# Side-chain replacements in a minibinder for a methyltransferase DNA binding domain protein

The target is a methylated-DNA-[protein]-cysteine S-methyltransferase DNA binding domain-containing protein from Lactobacillales.

Target sequence: MAEITENTKKILEVILNLKEGQVMSYRDVGALAGLPNGARQVSRILHSMSKKYELPWWRVVRSDRTIGLPEPAKSEQMELLKKEGISFTAQGKIIIEDELL

Starting binder sequence: SEEALREAKAELREHIREIQELLRELGGADPALAREARVFVAILEFILSGGDADGDDDDEADNAVIASEEFRQEVREAVRDLMRRLREAIAQ

Computed backbone of the complex, before any changes:
């Protein structure tokens, strides 16, 4: 039967816990899921399973605070983040406002 | 295996071609669905090219994910759902 691995379950849980206005890097999702150096695996799972599990995929970004997806996916992600109150520099970097959290 | 990886990548390429053909047939009939499909195609092309510059250099682990039955089945399911919706929109 179709079943997902324990690593996939952990990745999905980390992503599903992201709330409106929060962003996390692929690297940090992997680290929290127990997968050091798992950023690519996080990306593959996130972007193949987003519709099925209703993942807030737009809340996951690169560790350098940029969007790593190509157009038109990049613009779609930016629009979704802007609707949640996230701002971007002219160079496309996410502005971190209070460096907390 | 190397054979499994090649098959997985060939499958991704075929998915992309199939979706793009349906996008062409859809034309302007359902702009929101067309946008969704274009975003999905861009994501598949990104995966196929090995895109991800978040500093992860473990190509062997990434190849294992792409070749896995789990990943391939999840992509097939997503593609099947998207193509079904595209075909329905074309018929209307």

All structures and effects on binding described here are computed rather than measured.

## Gly50Tyr

The first candidate puts tyrosine at binder Gly50, a loop residue that grazes target Arg40 and Arg44. Compared with the starting design, which serves as the baseline, it is computed to be strongly unfavorable. No reliable bound arrangement emerges. The loop may need glycine's small size or its backbone flexibility.

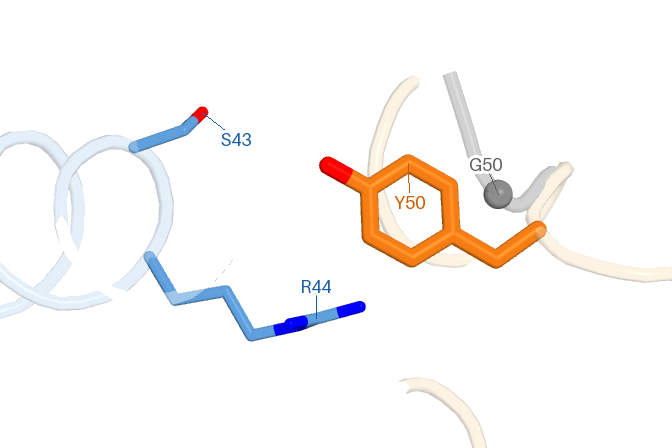
Gly50Tyr, with the old residue in gray, the new in orange, and target Ser43 and Arg44 in blue. These views use one predicted model apiece and draw its polar contacts as dashes; the text follows the consensus of the predictions, so the two can differ.

## Val65Gln

Val65, in binder helix 3, rests against target Gln41 and Arg44. Glutamine here is predicted to destabilize the complex. It keeps both contacts and hydrogen-bonds to the Gln41 backbone, but binder Gly51 loses its backbone hydrogen bond to Arg44. The added bond may not repay the cost of removing water from a polar amide.

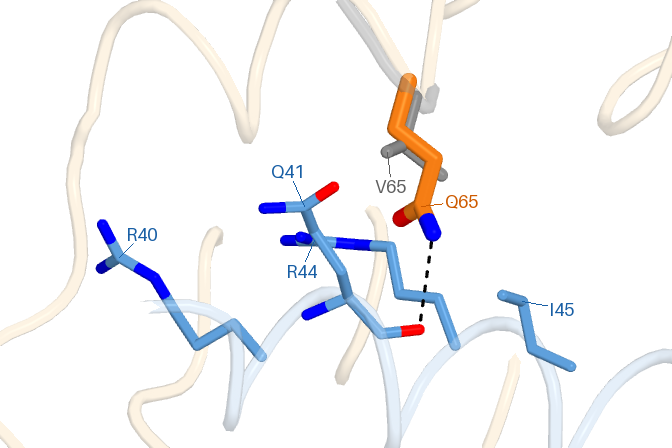
Val65Gln beside target Arg40, Gln41, Arg44 and Ile45.

## Arg85Glu

This replacement reverses the charge of Arg85 in binder helix 4, which lies near the likewise positive target Lys51. The result is computed to be unfavorable. Binder Glu85 and Glu36 both form salt bridges with Lys51, yet the binder loop loses hydrogen bonds to target Arg27 and Arg62. Those losses may outweigh the improved charge pairing.

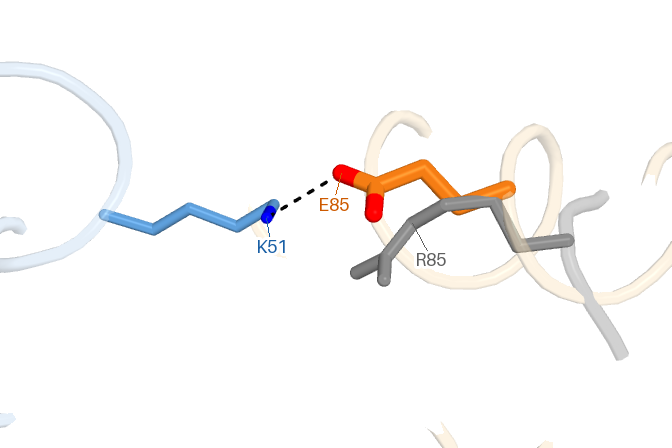
Arg85Glu and target Lys51.

## Phe40Leu/Gly50Ala

Leucine replaces Phe40 of binder helix 2, which brushes target His47, while alanine replaces Gly50 near target Arg40 and Arg44. Together they are predicted to destabilize the complex severely. The binder cannot be placed with confidence, and this candidate alone cannot show which replacement is responsible.

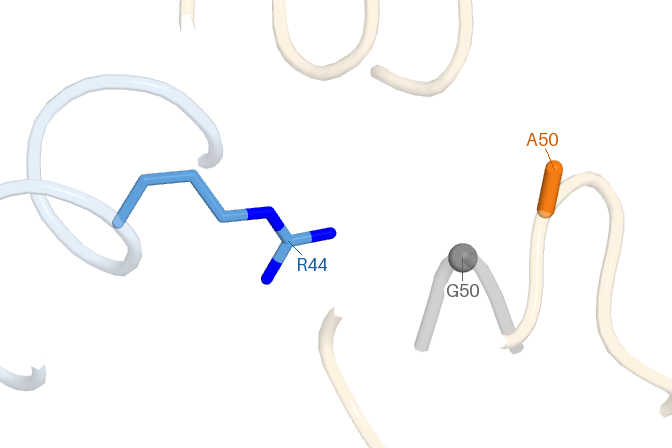
Gly50Ala near target Arg44, with the variant overlaid on the baseline pose.

## Phe46Leu

In binder helix 2, Phe46 lies against the target loop of Gly68, Leu69 and Pro70. Exchanging it for leucine is computed to be highly unfavorable. No dependable binding mode remains, suggesting that a smaller aliphatic group cannot cover this loop as an aromatic ring does.

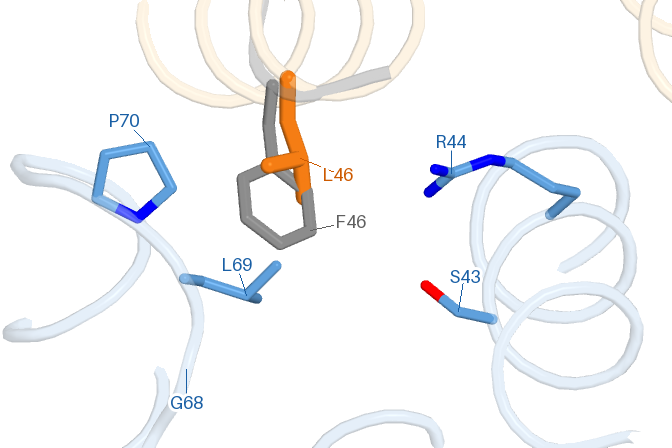
Phe46Leu overlaid on the baseline pose, with target Gly68, Leu69 and Pro70.

## Gly50Trp/Phe71Ser

Binder Gly50, near target Arg40 and Arg44, becomes tryptophan, and Phe71 of helix 4, which contacts target Arg44 and Ser48, becomes serine. The pair is predicted to destabilize the complex greatly. Its bound geometry is uncertain. Crowding at the loop, lost aromatic packing or both could be the cause.

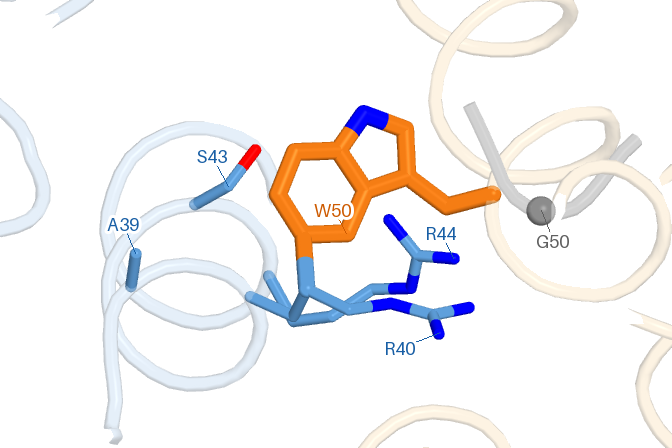
Gly50Trp with target Ala39, Arg40, Ser43 and Arg44.

## Glu74Trp

Glu74 in binder helix 4 touches target Met49 and forms a salt bridge with Lys52. Tryptophan in its place is computed to be very unfavorable. The ring reaches target Ile4, Met49, Lys52 and Tyr53, but the salt bridge disappears. Despite the broader contact, so much bulk may fit poorly here.

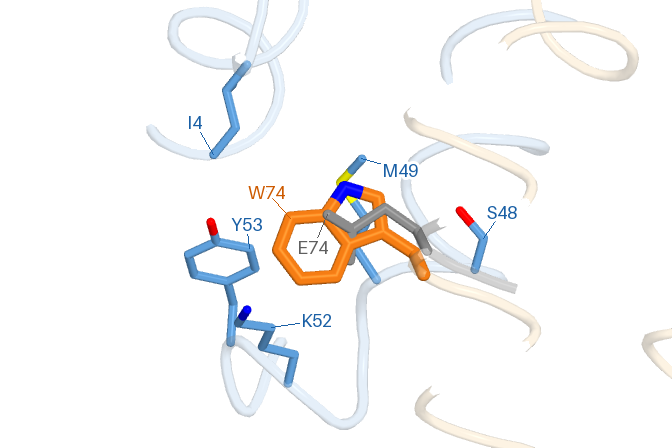
Glu74Trp among target Ile4, Met49, Lys52 and Tyr53.

## Ile47Gln/Gly55Asp

Glutamine replaces Ile47 of binder helix 2, which leans on target Arg44, and aspartate replaces loop Gly55, which has no lasting target contact. Predicted stability is essentially unchanged, and the baseline stays. Gln47 hydrogen-bonds to Arg44, and Asp55 skims target Arg27. The loss of backbone hydrogen bonds from binder Gly51 and Ala53 may offset these gains.

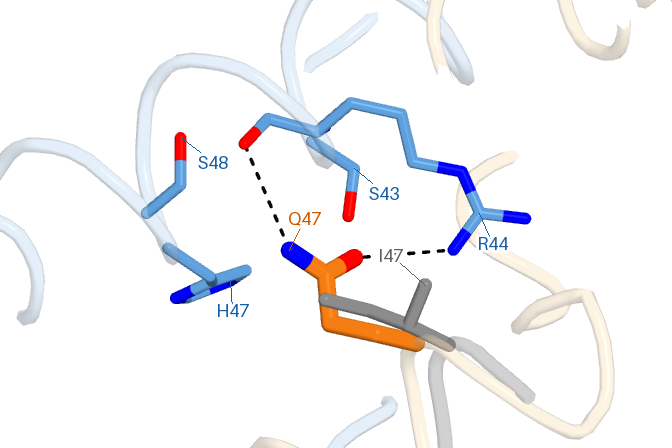
Ile47Gln with target Ser43, Arg44, His47 and Ser48.

## Asp62Tyr

Asp62 in binder helix 3 forms salt bridges with target Arg40 and Arg44. A tyrosine is predicted to destabilize the complex markedly. It touches both arginines and hydrogen-bonds to Arg44, while binder Gly51 and Ala53 lose their backbone bonds to the target. Besides removing a charge, the large ring may displace the neighboring loop.

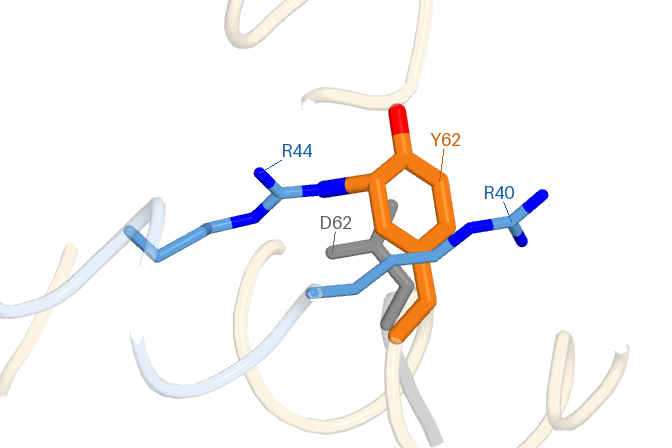
Asp62Tyr beside target Arg40 and Arg44.

## Val39Ala

This candidate shortens Val39, which sits in binder helix 2 against target Pro72 and Ala73, to alanine. The change is computed to be strongly unfavorable. No convincing docked structure results, so this small hydrophobic contact probably helps anchor the helix.

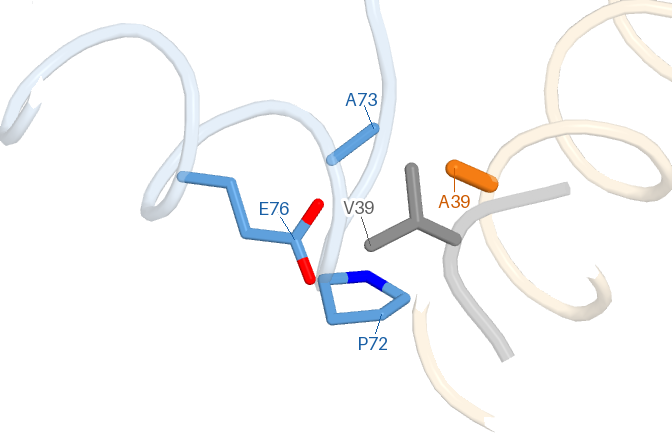
Val39Ala with target Pro72, Ala73 and Glu76.

## Val65Ile

Isoleucine adds a carbon to binder Val65, next to target Gln41 and Arg44. It is predicted to stabilize the complex and enters the baseline. Ile65 keeps the same partners, and binder Val39 now also touches target Glu76. A larger nonpolar group plausibly fills the space better without glutamine's cost in lost hydration.

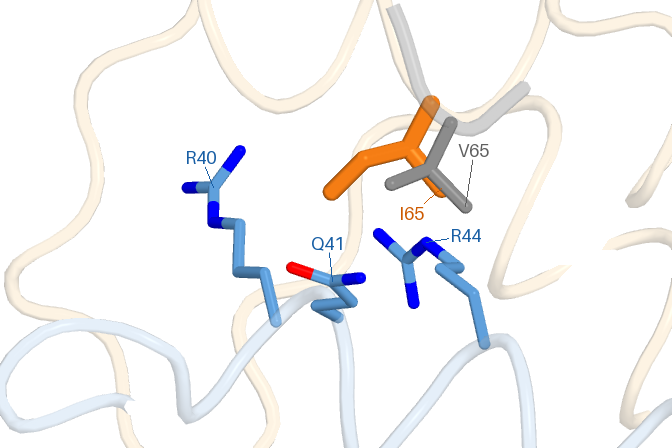
Val65Ile beside target Arg40, Gln41 and Arg44.

## Phe40Leu

Binder Phe40, in light contact with target His47, now becomes leucine on its own. Against the Ile65 baseline, this is computed to be unfavorable. Leu40 has no persistent partner, and binder Val39 loses target Glu76, so the ring may help seat helix 2. The heavier penalty for Phe40Leu/Gly50Ala suggests that alanine also contributes there, although the baselines differ.

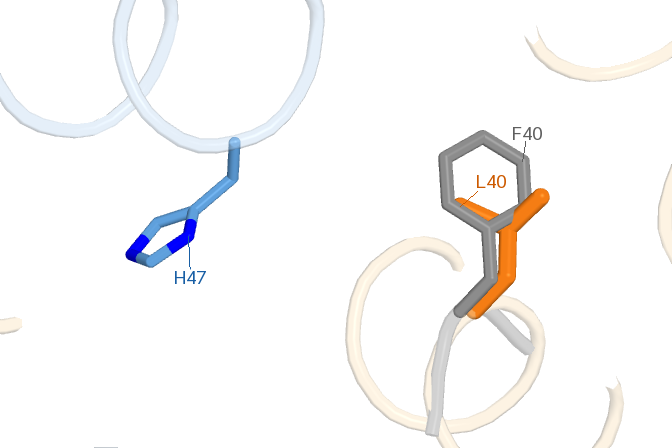
Phe40Leu and target His47.

## Ala53Trp

Ala53 in the binder loop touches target Tyr26, and its backbone hydrogen-bonds to target Arg62. Introducing tryptophan is predicted to destabilize the complex severely. Trp53 gives up both interactions and lies against target Arg40, probably because it cannot fit where the methyl group sits.

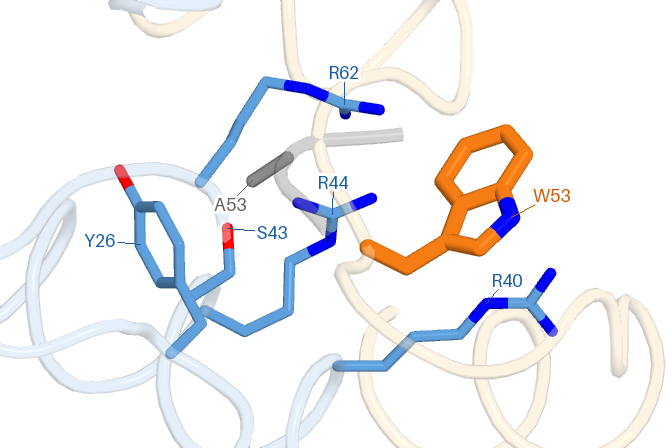
Ala53Trp with target Tyr26, Arg40 and Arg62.

## Ala53Ser

Serine adds a hydroxyl to the same binder alanine, beside target Tyr26 and Arg62. This candidate is computed to be unfavorable. Ser53 also trades those partners for target Arg40, which suggests that the site prefers a side chain both small and nonpolar.

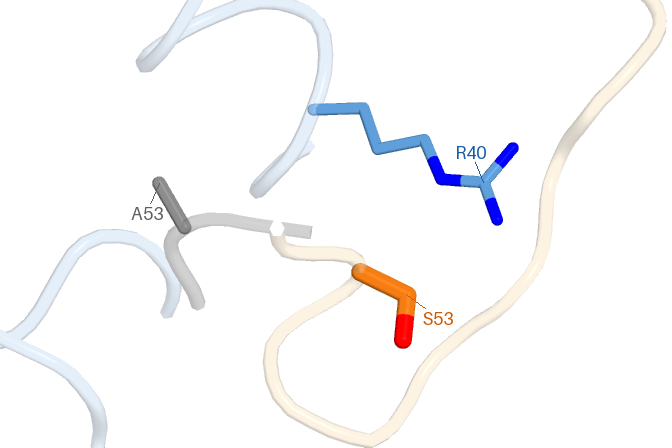
Ala53Ser near target Arg40, with the earlier binder overlaid on the new pose.

## Asp57Ala

Alanine replaces binder loop residue Asp57, which only grazes target Arg40. The computed effect is neutral, and aspartate is retained. Ala57 makes similarly faint contact, so the charge appears to contribute little in this baseline.

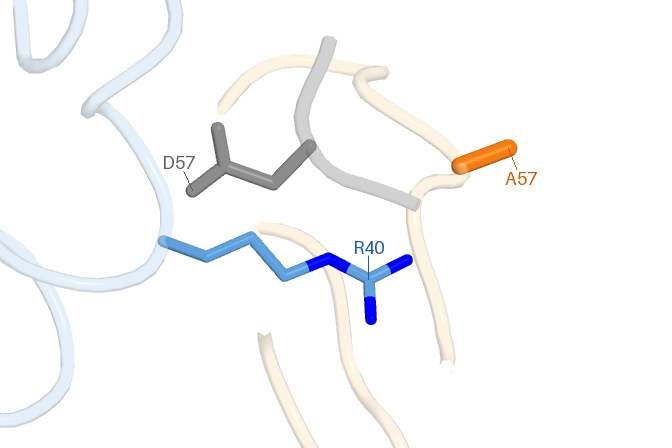
Asp57Ala near target Arg40, with the earlier binder overlaid on the new pose.

## Phe46Trp

Binder Phe46, against target Gly68, Leu69 and Pro70, becomes tryptophan. The replacement is computed to be favorable and joins Ile65 in the baseline. Trp46 contacts target Ser43, Leu69 and Pro70 and hydrogen-bonds to the Gly68 backbone, while binder Ile43 also reaches Leu69. The indole likely suits this site by combining a broad aromatic face with a hydrogen-bond donor.

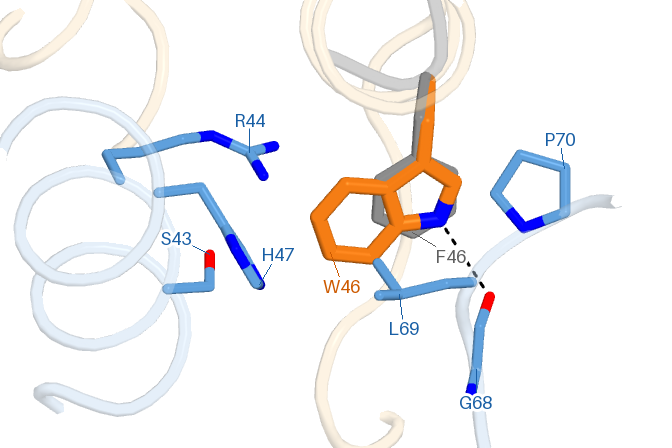
Phe46Trp among target Ser43, Gly68, Leu69 and Pro70.

## Asp62Val/Glu74Gly

Valine replaces binder Asp62, the salt-bridge partner of target Arg40 and Arg44. Glycine replaces binder Glu74, which touches target Met49 and pairs with Lys52. The combination is predicted to stabilize the complex, and both replacements are carried forward.

Val62 lies against both arginines, whereas Gly74 merely brushes target Ser48. Binder Asp57 gains contact with target Gly38 and hydrogen bonds to Ala39 and Arg40, though binder Ile47 and Asp54 lose some interactions. Compact side chains may let the interface settle differently, but neither replacement can be credited alone. Since these salt bridges are jointly dispensable, bulk becomes the likelier problem with Tyr62 and Trp74.

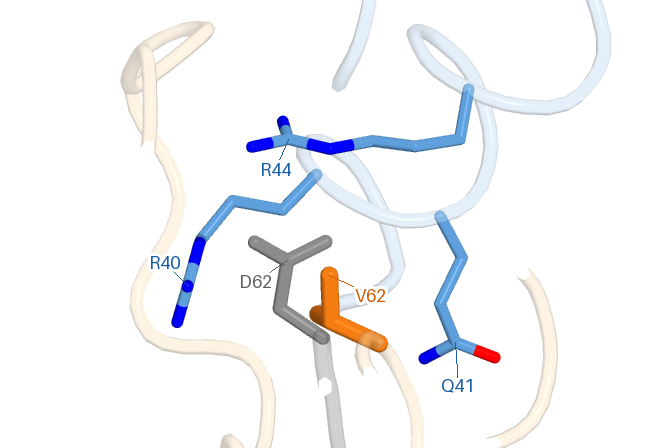
Asp62Val with target Arg40, Gln41 and Arg44.

## Asp56Lys

Lysine reverses the charge of binder loop residue Asp56, which just reaches target Asn37. Predicted stability stays about level, so the baseline is kept. Lys56 remains at the fringe of the interface, probably facing mostly solvent.

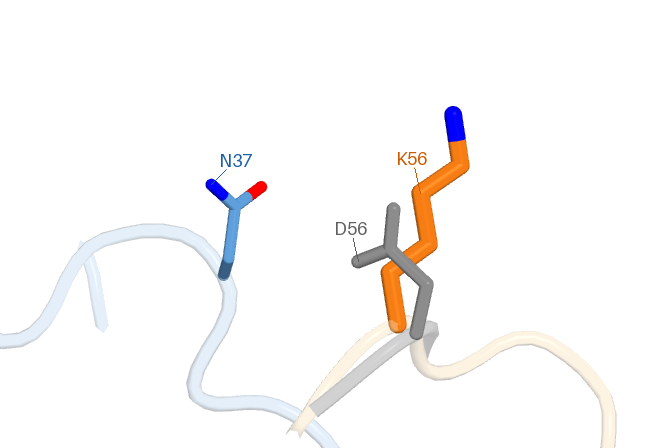
Asp56Lys and target Asn37.

## Phe46Trp/Asp62Val/Val65Ile/Glu74Gly

The best design overall carries these four replacements and is computed to be far more favorable than the starting binder.

Final sequence: SEEALREAKAELREHIREIQELLRELGGADPALAREARVFVAILEWILSGGDADGDDDDEAVNAIIASEEFRQGVREAVRDLMRRLREAIAQ

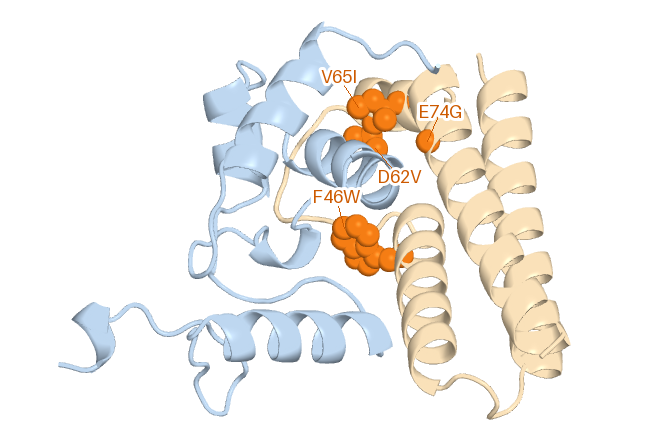
The final complex, with the target in pale blue, the binder in pale orange and the replaced side chains as orange spheres.

## What the predictions favor against this target

On binder helix 2, the predictions favor hydrophobic coverage: valine at 39 against target Pro72 and Ala73, phenylalanine at 40, and tryptophan at 46 along target Gly68 to Pro70. The smaller side chains tried at these positions all weaken predicted binding.

The binder loop fares best with glycine at 50 and alanine at 53. In the final model, binder Asp54 and Asp57 supply hydrogen bonds, and Asp59 pairs with target Arg40. Nearby, branched nonpolar residues suit even this arginine-rich surface: isoleucine at 65 and valine at 62, the latter assessed only with glycine at 74. On helix 4, binder Glu70, Phe71 and Glu77 contact target Thr8, Ser48 and Lys52, respectively, although their individual contributions are untested.

The predictions argue against bulky aromatics at binder positions 50, 53, 62 and 74, and against polar serine at 53 or glutamine at 65. They also caution against adding a salt bridge or hydrogen bond at the expense of those the loop already makes.